# Substitutions in a nanobody designed against phosphopantetheine adenylyltransferase

The target was a bacterial phosphopantetheine adenylyltransferase.

Target sequence: MSTAVFPGSFDPVTTGHVDLIRRASRMFDRLVVGVLVNSAKQPLFSKEERVAMLREITADQDNIEVSSFEGLLVDFVKEQHADAIVRGLRTPGDFEYELPLAQANHKLSVQADTIFLASAPEYSYISSSAVRELLRYQADISGYVPETVLRYMREHGVVSN

Starting nanobody, numbered sequentially along the chain: DVQLVESGGGLVQAGGSLRVSCAASGRTFIAALMGWFRQAPGKEREFVAAITGILGNTYYADSVKGRFTISRDSAKNTVYLQMNSLKPEDTAVYYCAAAEKISKTRLYLPEHYNYWGQGTQVTVSS

Predicted structure:
């Protein structure tokens, strides 16, 4: 009966994302992982790749759906008939950034309530932005992305080693 | 709009090997799940193997583990089933199937798959 949306770019999906997604999926009857399709000039992975990766990673839980969206998050929430938006918090700075966004979304739709889920400490430094930065400098990203995603990246020349 | 075409079936002696192929066409091959099922005369269609579309995770029926290998070639939109150490009981029509969703608990079920090929006959003689 209850539905939540977990939105993000997931470019790429990280181990921190997977932890939060699995925890959120246990709190709601249905969890929709929403892949934001923006006008970003050069995403690391296509929308299709990101959606497919998330579907494979979450295949063990039948109550998780993966869907892409463009535009306002509140419109996606309405389309999915969701009761809540779930966002992860890694640091106090995340809260300072996320709170105004949550308030703005709620102003646009009174049904767009945001619930914050604290990241486990071991994921505090893990983000898609961190992965992309480490890749630019050819640094080791082991532990930042799921092992199957890392294997895919190696096979497709995204990671040299 | 996915179309699946199997090929590579035939007659082979027990203990031999055979590779069947499934070419996918229509839309982009980044489908969630591709699989093989088989149906012997008078029996129900049974799961053989499956592979996920992007990360390449594989699943096998217990009866074929260690003998059959599923693989894919993303450039050719093709999934292969390499069948080694073939037995007469492997004789069946082999069907390629594709699903838009992945479910670890449901991937063994024919009703999970949205698209099906016409099948290719594999006959293993004693």
């Amino acid at each position: 009966m209850s539905t939540a949306v977990f939105p993000g770019s997931f470019d790429p999906v990280t181990t921190g994302h997977v932890d939060l997604i699995r925890r959120a999926s246990r709190m709601f009857d249905r969890l929709v992982v929403g892949v934001l399709v923006n006008s970003a000039k050069q995403p690391l992975f296509s929308k299709e790749e990101r959606v497919a990766m998330l579907r494979e990673i979450t295949a063990d839980q039948d109550n998780i759906e993966v869907s892409s969206f463009e535009g306002l998050l509140v419109d996606f929430v309405k389309e999915q008939h969701a009761d809540a938006i779930v966002r992860g918090l890694r640091t106090p700075g995340d809260f300072e950034y996320e709170l105004p966004l949550a308030q703005a979304n709620h102003k646009l739709s009174v049904q767009a309530d945001t619930i914050f889920l604290a990241s486990a400490p071991e994921y505090s430094y893990i983000s898609s932005s961190a992965v992309r930065e480490l890749l630019r400098y050819q640094a080791d990203i082991s532990g930042y992305v799921p092992e199957t995603v890392l294997r895919y990246m190696r096979e497709h020349g995204v990671v040299s080693n | 709009d996915v179309q699946l075409v199997e090929s590579g079936g035939g007659l082979v002696q027990a203990g031999g090997s055979l590779r069947v192929s499934c070419a996918a066409s229509g839309r982009t091959f980044i489908a969630a799940l591709m699989g093989w099922f088989r149906q012997a005369p008078g029996k129900e269609r049974e799961f053989v193997a499956a592979i996920t579309g992007i990360l390449g995770n594989t699943y096998y029926a217990d009866s074929v583990k260690g003998r059959f290998t599923i693989s894919r070639d993303s450039a050719k939109n093709t999934v292969y089933l390499q069948m080694n150490s073939l037995k007469p009981e492997d004789t069946a029509v082999y069907y390629c199937a594709a699903a838009e969703k992945i479910s670890k608990t449901r991937l063994y079920l024919p009703e999970h798959y949205n698209y099906w090929g016409q099948g290719t006959q594999v006959t293993v003689s004693s």

Every structure and every effect on binding described here was computed rather than measured.

1. The first candidate combined I54S and G56E in the nanobody's CDR2 and was predicted to weaken binding greatly relative to the starting design, the initial baseline. Binder I54 had rested against target E49, A52, M53, E56 and Y152, with a backbone hydrogen bond to target E56, which binder G56 only grazed. The candidate could not be placed reliably on the target. Serine removed most of a nonpolar side chain, and the new glutamate may have been repelled by target E56, but the two effects could not be separated.

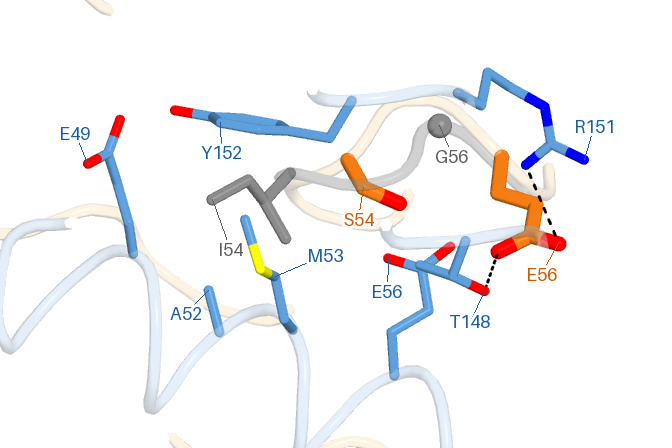
Binder substitutions I54S and G56E near target A52, M53, E56 and Y152, with old side chains in gray, new ones in orange and target residues in blue. In every panel, a dashed line is a polar contact in that particular model; the discussion ignores those that don't recur across predictions.

2. The CDR1 substitution I30Y was predicted to be neutral. Binder I30 had only brushed target A52, and tyrosine formed no persistent contact. The position appeared to lie at the margin of the interface, where a larger aromatic side chain was tolerated but added nothing. The baseline kept isoleucine.

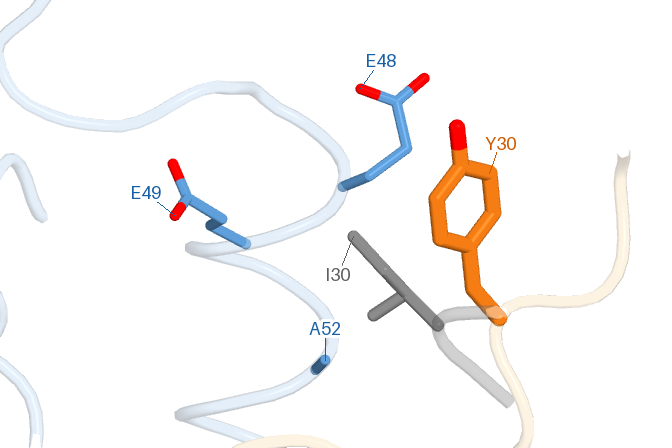
Binder substitution I30Y with target E48, E49 and A52.

3. With G53N in CDR2, affinity was expected to stay about the same. Binder G53 had made a backbone hydrogen bond to target E56, whereas asparagine scarcely reached that residue. The neighboring binder I54 also lost its packing against target E49 and E56. The contacts did not explain why these losses cost so little, and the substitution was not adopted.

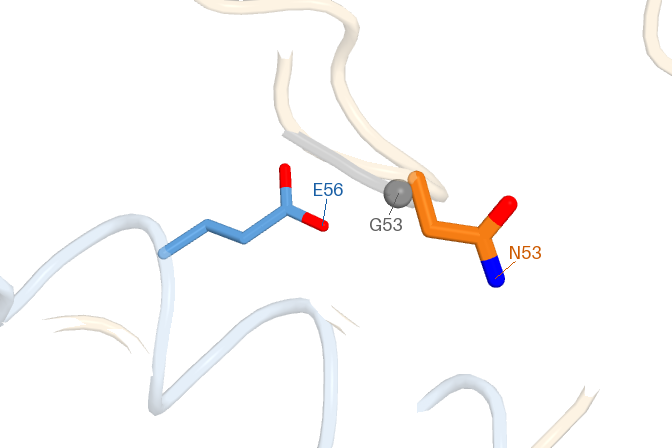
Binder substitution G53N beside target E56.

4. Shortening a CDR2 side chain through L55V was computed to be highly unfavorable. Binder L55 had nestled among target M53, E56, I57, T148, V149 and Y152, while its backbone formed hydrogen bonds to target E56 and R151. With valine, no dependable binding arrangement emerged. This largely nonpolar patch brings together helical residues from distant parts of the target sequence, and valine was probably too short to fill it as leucine had.

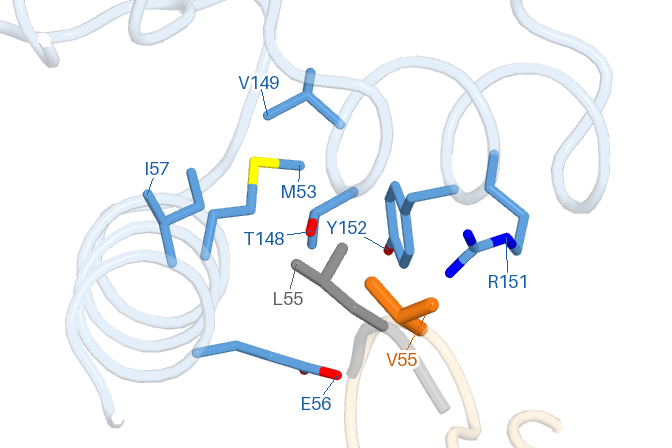
Binder substitution L55V among target M53, I57, T148, V149 and Y152.

5. The next candidate carried L55I and was expected to reduce affinity sharply. Its position on the target was uncertain, so none of leucine's contacts could be confirmed. Isoleucine matches leucine in size and is similarly hydrophobic, but like valine it branches at the carbon next to the backbone. The two results suggested that the patch around target M53, V149 and Y152 selected for shape as well as nonpolar character. Binder L55 was retained.

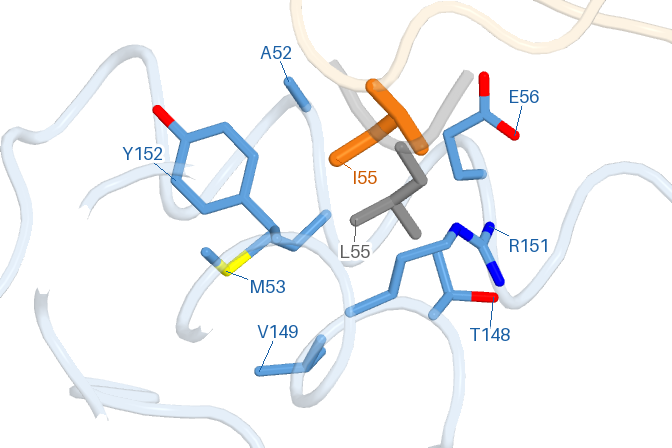
Binder substitution L55I with target M53, E56, V149 and Y152.

6. In CDR3, S103N was predicted to be deleterious. Binder S103 had formed a hydrogen bond to D62 in a target loop, and the asparagine candidate had no well-defined placement. Asparagine can also donate hydrogen bonds, but its amide is bulkier and extends farther than a serine hydroxyl, which may have spoiled the approach to the carboxylate. The baseline was unchanged.

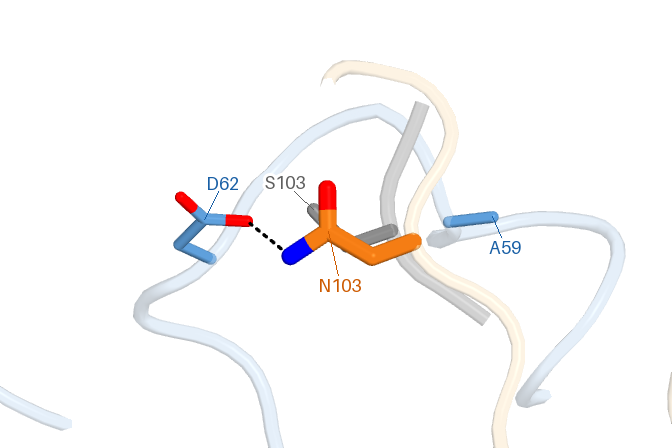
Binder substitution S103N near target A59 and D62.

7. The adjacent CDR3 substitution K104V was predicted to strengthen binding greatly. Binder K104 had lain against target A59 and D60 and shared a backbone-to-backbone hydrogen bond with A59. Valine preserved all of these, so the contacts alone did not account for the gain. One possibility was that a compact, branched side chain steadied the loop and suited the methyl group of target A59 better than a long, flexible lysine. This candidate became the baseline.

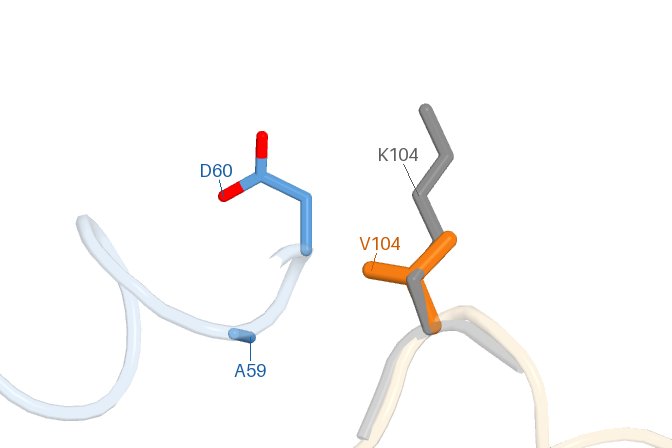
Binder substitution K104V beside target A59 and D60.

8. Introducing T52H into CDR2 of the new baseline was computed to be strongly unfavorable. Binder T52 had both packed against target E56 and formed a hydrogen bond to it. With histidine, the nanobody found no reliable orientation. The imidazole ring was probably too large to replace a small hydroxyl-bearing side chain beside a glutamate that also engaged the backbone of binder residues 53 to 55. Threonine stayed.

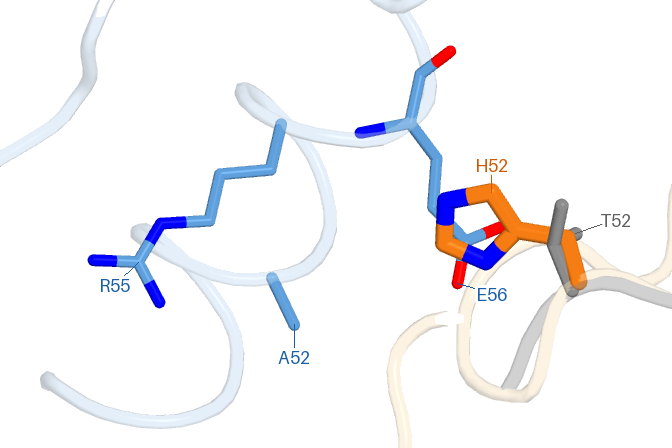
The binder's T52H variant superimposed on the baseline pose, with target A52, R55 and E56.

9. Together, the CDR2 substitutions G53E and L55R were expected to reduce affinity severely. In the baseline, both positions made backbone hydrogen bonds to target E56, and binder L55 occupied the nonpolar patch. The candidate gave no trustworthy model of the complex and was dropped. A glutamate next to target E56 could have caused repulsion, and arginine could have brought a charge into the patch, but this pairing did not show how much each contributed.

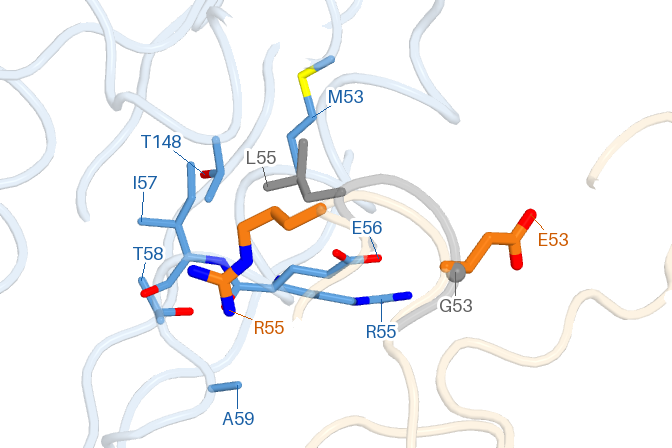
The binder's G53E and L55R variant superimposed on the baseline pose, with target M53, R55, E56, I57 and T148.

10. The CDR3 substitution I102M was predicted to weaken binding. Binder I102 had leaned on target E56 and A59, whereas methionine kept only the contact with A59. Farther along the loop, binder S103 lost its hydrogen bond to target D62, and binder V104 lost its backbone bond to target A59. These changes suggested that isoleucine helped position its neighbors in a way that the more flexible methionine did not. The baseline stood.

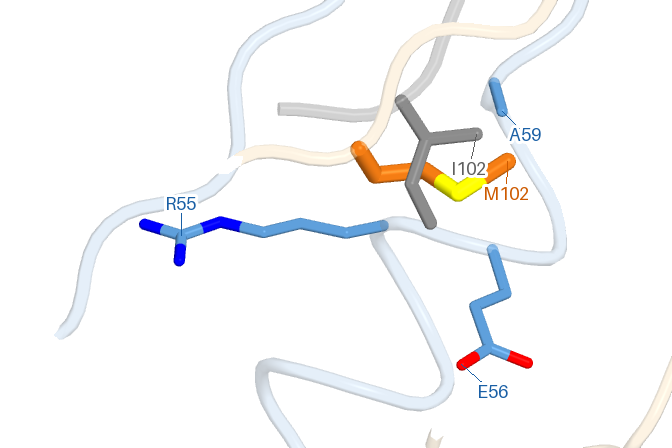
Binder substitution I102M with target R55, E56 and A59.

11. A candidate bearing L55P in CDR2 was predicted to be highly deleterious. No convincing interface replaced the one built around binder L55. Proline lacks leucine's reach, restricts the backbone and has no amide hydrogen to donate. It could therefore have disrupted both the packing in the nonpolar patch and the backbone hydrogen bond to target E56. It was not carried forward.

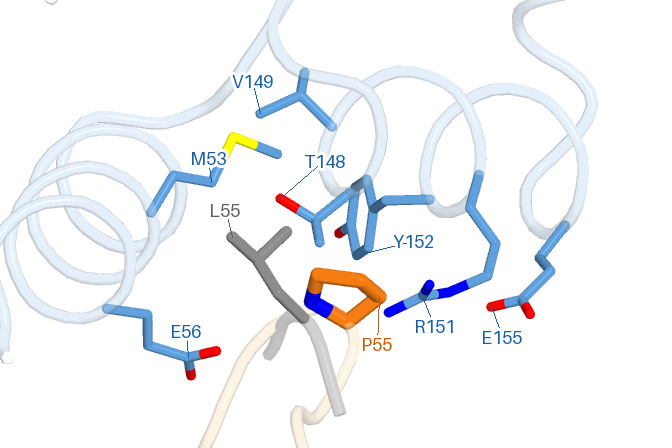
The binder's L55P variant superimposed on the baseline pose, with target M53, E56, V149, R151 and Y152.

12. Placing a polar residue in CDR3 through I102N was computed to be very unfavorable. Binder I102 had supplied a hydrocarbon surface against target E56 and A59, and with asparagine the complex could not be modelled with confidence. An amide of roughly similar size was presumably a poor partner for alanine and the aliphatic part of glutamate. Isoleucine remained in the baseline.

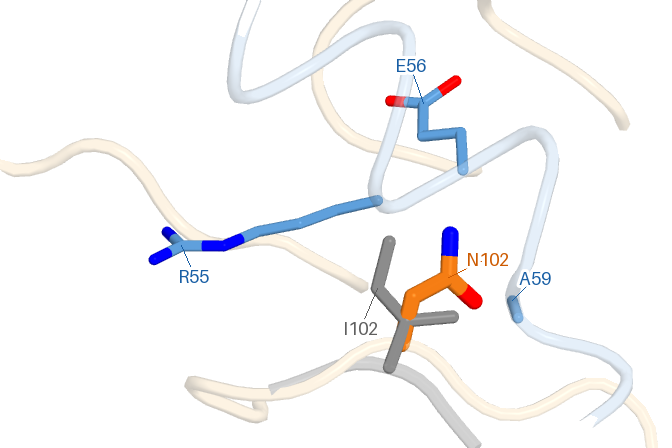
Binder substitution I102N near target R55, E56 and A59.

13. At the same position, I102W was expected to reduce affinity. Tryptophan maintained the packing against target E56 and A59, but binder S103 and T105 both lost their hydrogen bonds to target D62, perhaps because the large ring displaced the loop. Both nonpolar replacements thus cost less than asparagine, yet both disturbed neighboring bonds. The position seemed to need hydrophobicity in a compact shape, and binder I102 was kept.

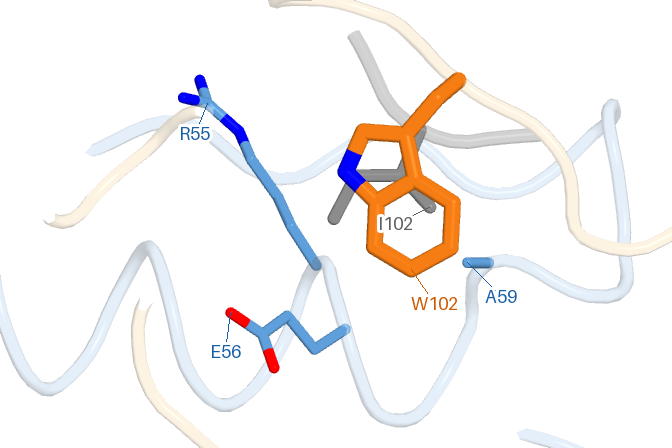
Binder substitution I102W beside target R55, E56 and A59.

14. Tested alone, the CDR2 substitution L55R was predicted to weaken binding greatly. The fit of binder L55 against target M53, I57, V149 and Y152 gave way to an uncertain placement. A long, charged side chain was probably ill suited to this surface, despite the nearby target E56. The result showed that L55R was sufficient for a large predicted loss like that of candidate 9, while leaving the effect of G53E unknown. The baseline again kept leucine.

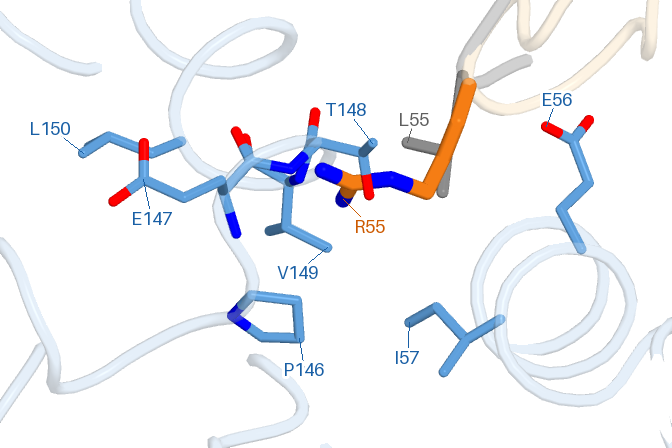
The binder's L55R variant superimposed on the baseline pose, with target E56, I57, T148 and V149.

15. The combination of I54Y in CDR2 and V104I in CDR3 was predicted to be deleterious. Binder Y54 retained contact with target E49, A52 and Y152 and kept the backbone hydrogen bond to E56, but it no longer packed against target M53 or E56. Binder I104 reproduced valine's contacts with target A59 and D60. The lost packing made the flat tyrosine ring the likelier cause, although neither substitution was tested alone. Neither was adopted.

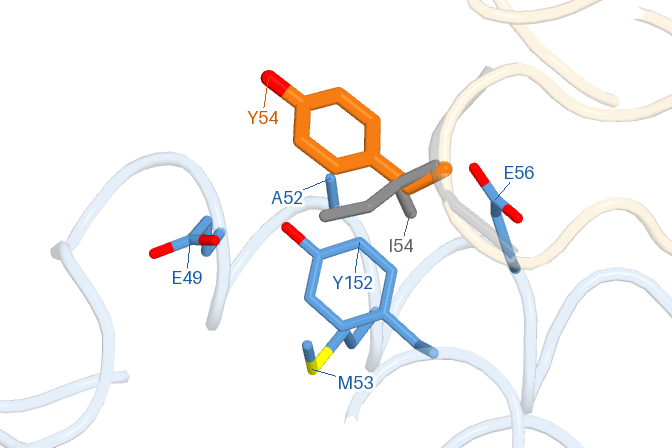
Binder substitution I54Y among target E49, A52, M53, E56 and Y152.

16. Pairing N57I in CDR2 with K101D in CDR3 was expected to enhance affinity greatly. Binder N57 had made only glancing contact with target E56, T148 and R151, whereas the new isoleucine settled against target E56 and T148. Binder residue 101 had no lasting target contact as either lysine or aspartate. Added packing beside the patch occupied by binder L55 was a plausible explanation, but the charge reversal might have acted indirectly, and the gain belonged to the pair. Both substitutions joined K104V in the baseline.

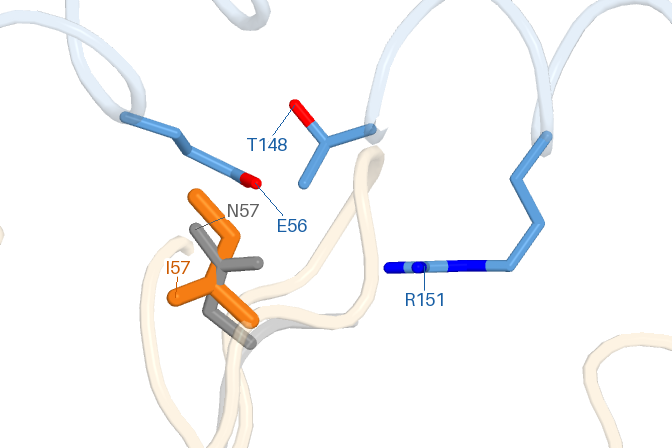
Binder substitution N57I with target E56, T148 and R151.

17. The CDR3 substitution T105S was computed to be favorable. Binder T105 had formed a hydrogen bond to target D62, and serine did the same, so the contacts offered no direct explanation. Removing threonine's methyl group may have allowed the hydroxyl to approach the carboxylate more comfortably. The substitution was carried forward.

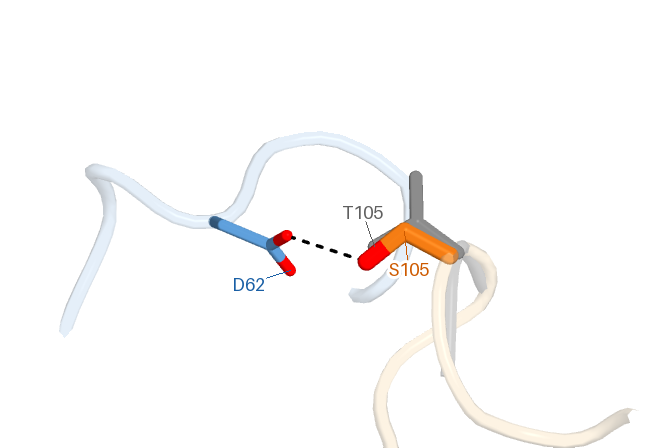
Binder substitution T105S beside target D62.

The best design was candidate 17, which contained N57I, K101D, V104 from the K104V substitution, and T105S. It was predicted to bind far more strongly than the starting nanobody, and its interface was modelled with confidence.

Final nanobody sequence: DVQLVESGGGLVQAGGSLRVSCAASGRTFIAALMGWFRQAPGKEREFVAAITGILGITYYADSVKGRFTISRDSAKNTVYLQMNSLKPEDTAVYYCAAAEDISVSRLYLPEHYNYWGQGTQVTVSS

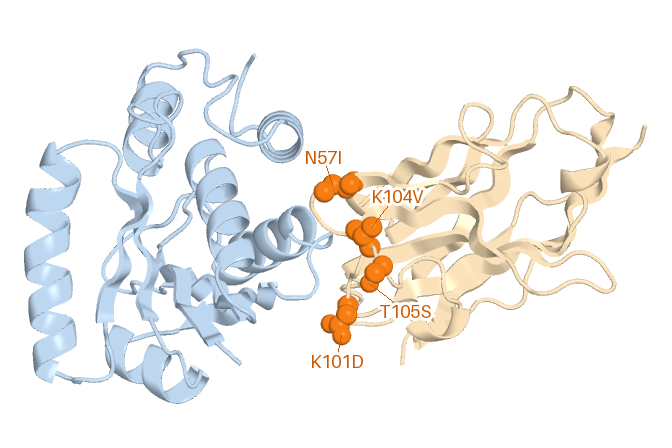
The whole final complex, with the target in pale blue, the binder in pale orange and the side chains that differ from the start as orange spheres.

The predictions favored a binder that engaged the target's helical surface through CDR2 and a neighboring loop through CDR3. In CDR2, target E56 served as the polar anchor, forming hydrogen bonds with binder T52 and the backbone of binder G53, I54 and L55. In the final model, the backbone of binder G56 also bonded to target R151. The preferred binder side chains were a small hydroxyl-bearing threonine at 52, isoleucine at 54 against target A52, M53 and Y152, and leucine at 55 against target M53, I57, V149 and Y152. Isoleucine at binder position 57 added packing on target E56 and T148, although its predicted benefit was seen only together with K101D.

In CDR3, the predictions favored compact, branched nonpolar residues, I102 and V104, against target A59, with binder V104 also touching target D60. These alternated with small hydrogen-bond donors, binder S103 and S105, directed at target D62. The changes to avoid were replacing binder L55, even with a close relative, introducing a larger side chain at 52 or 103, and making 102 polar, more flexible or bulkier. Replacements of binder I54 and acidic residues near target E56 were also disfavored, though that evidence came only from paired substitutions.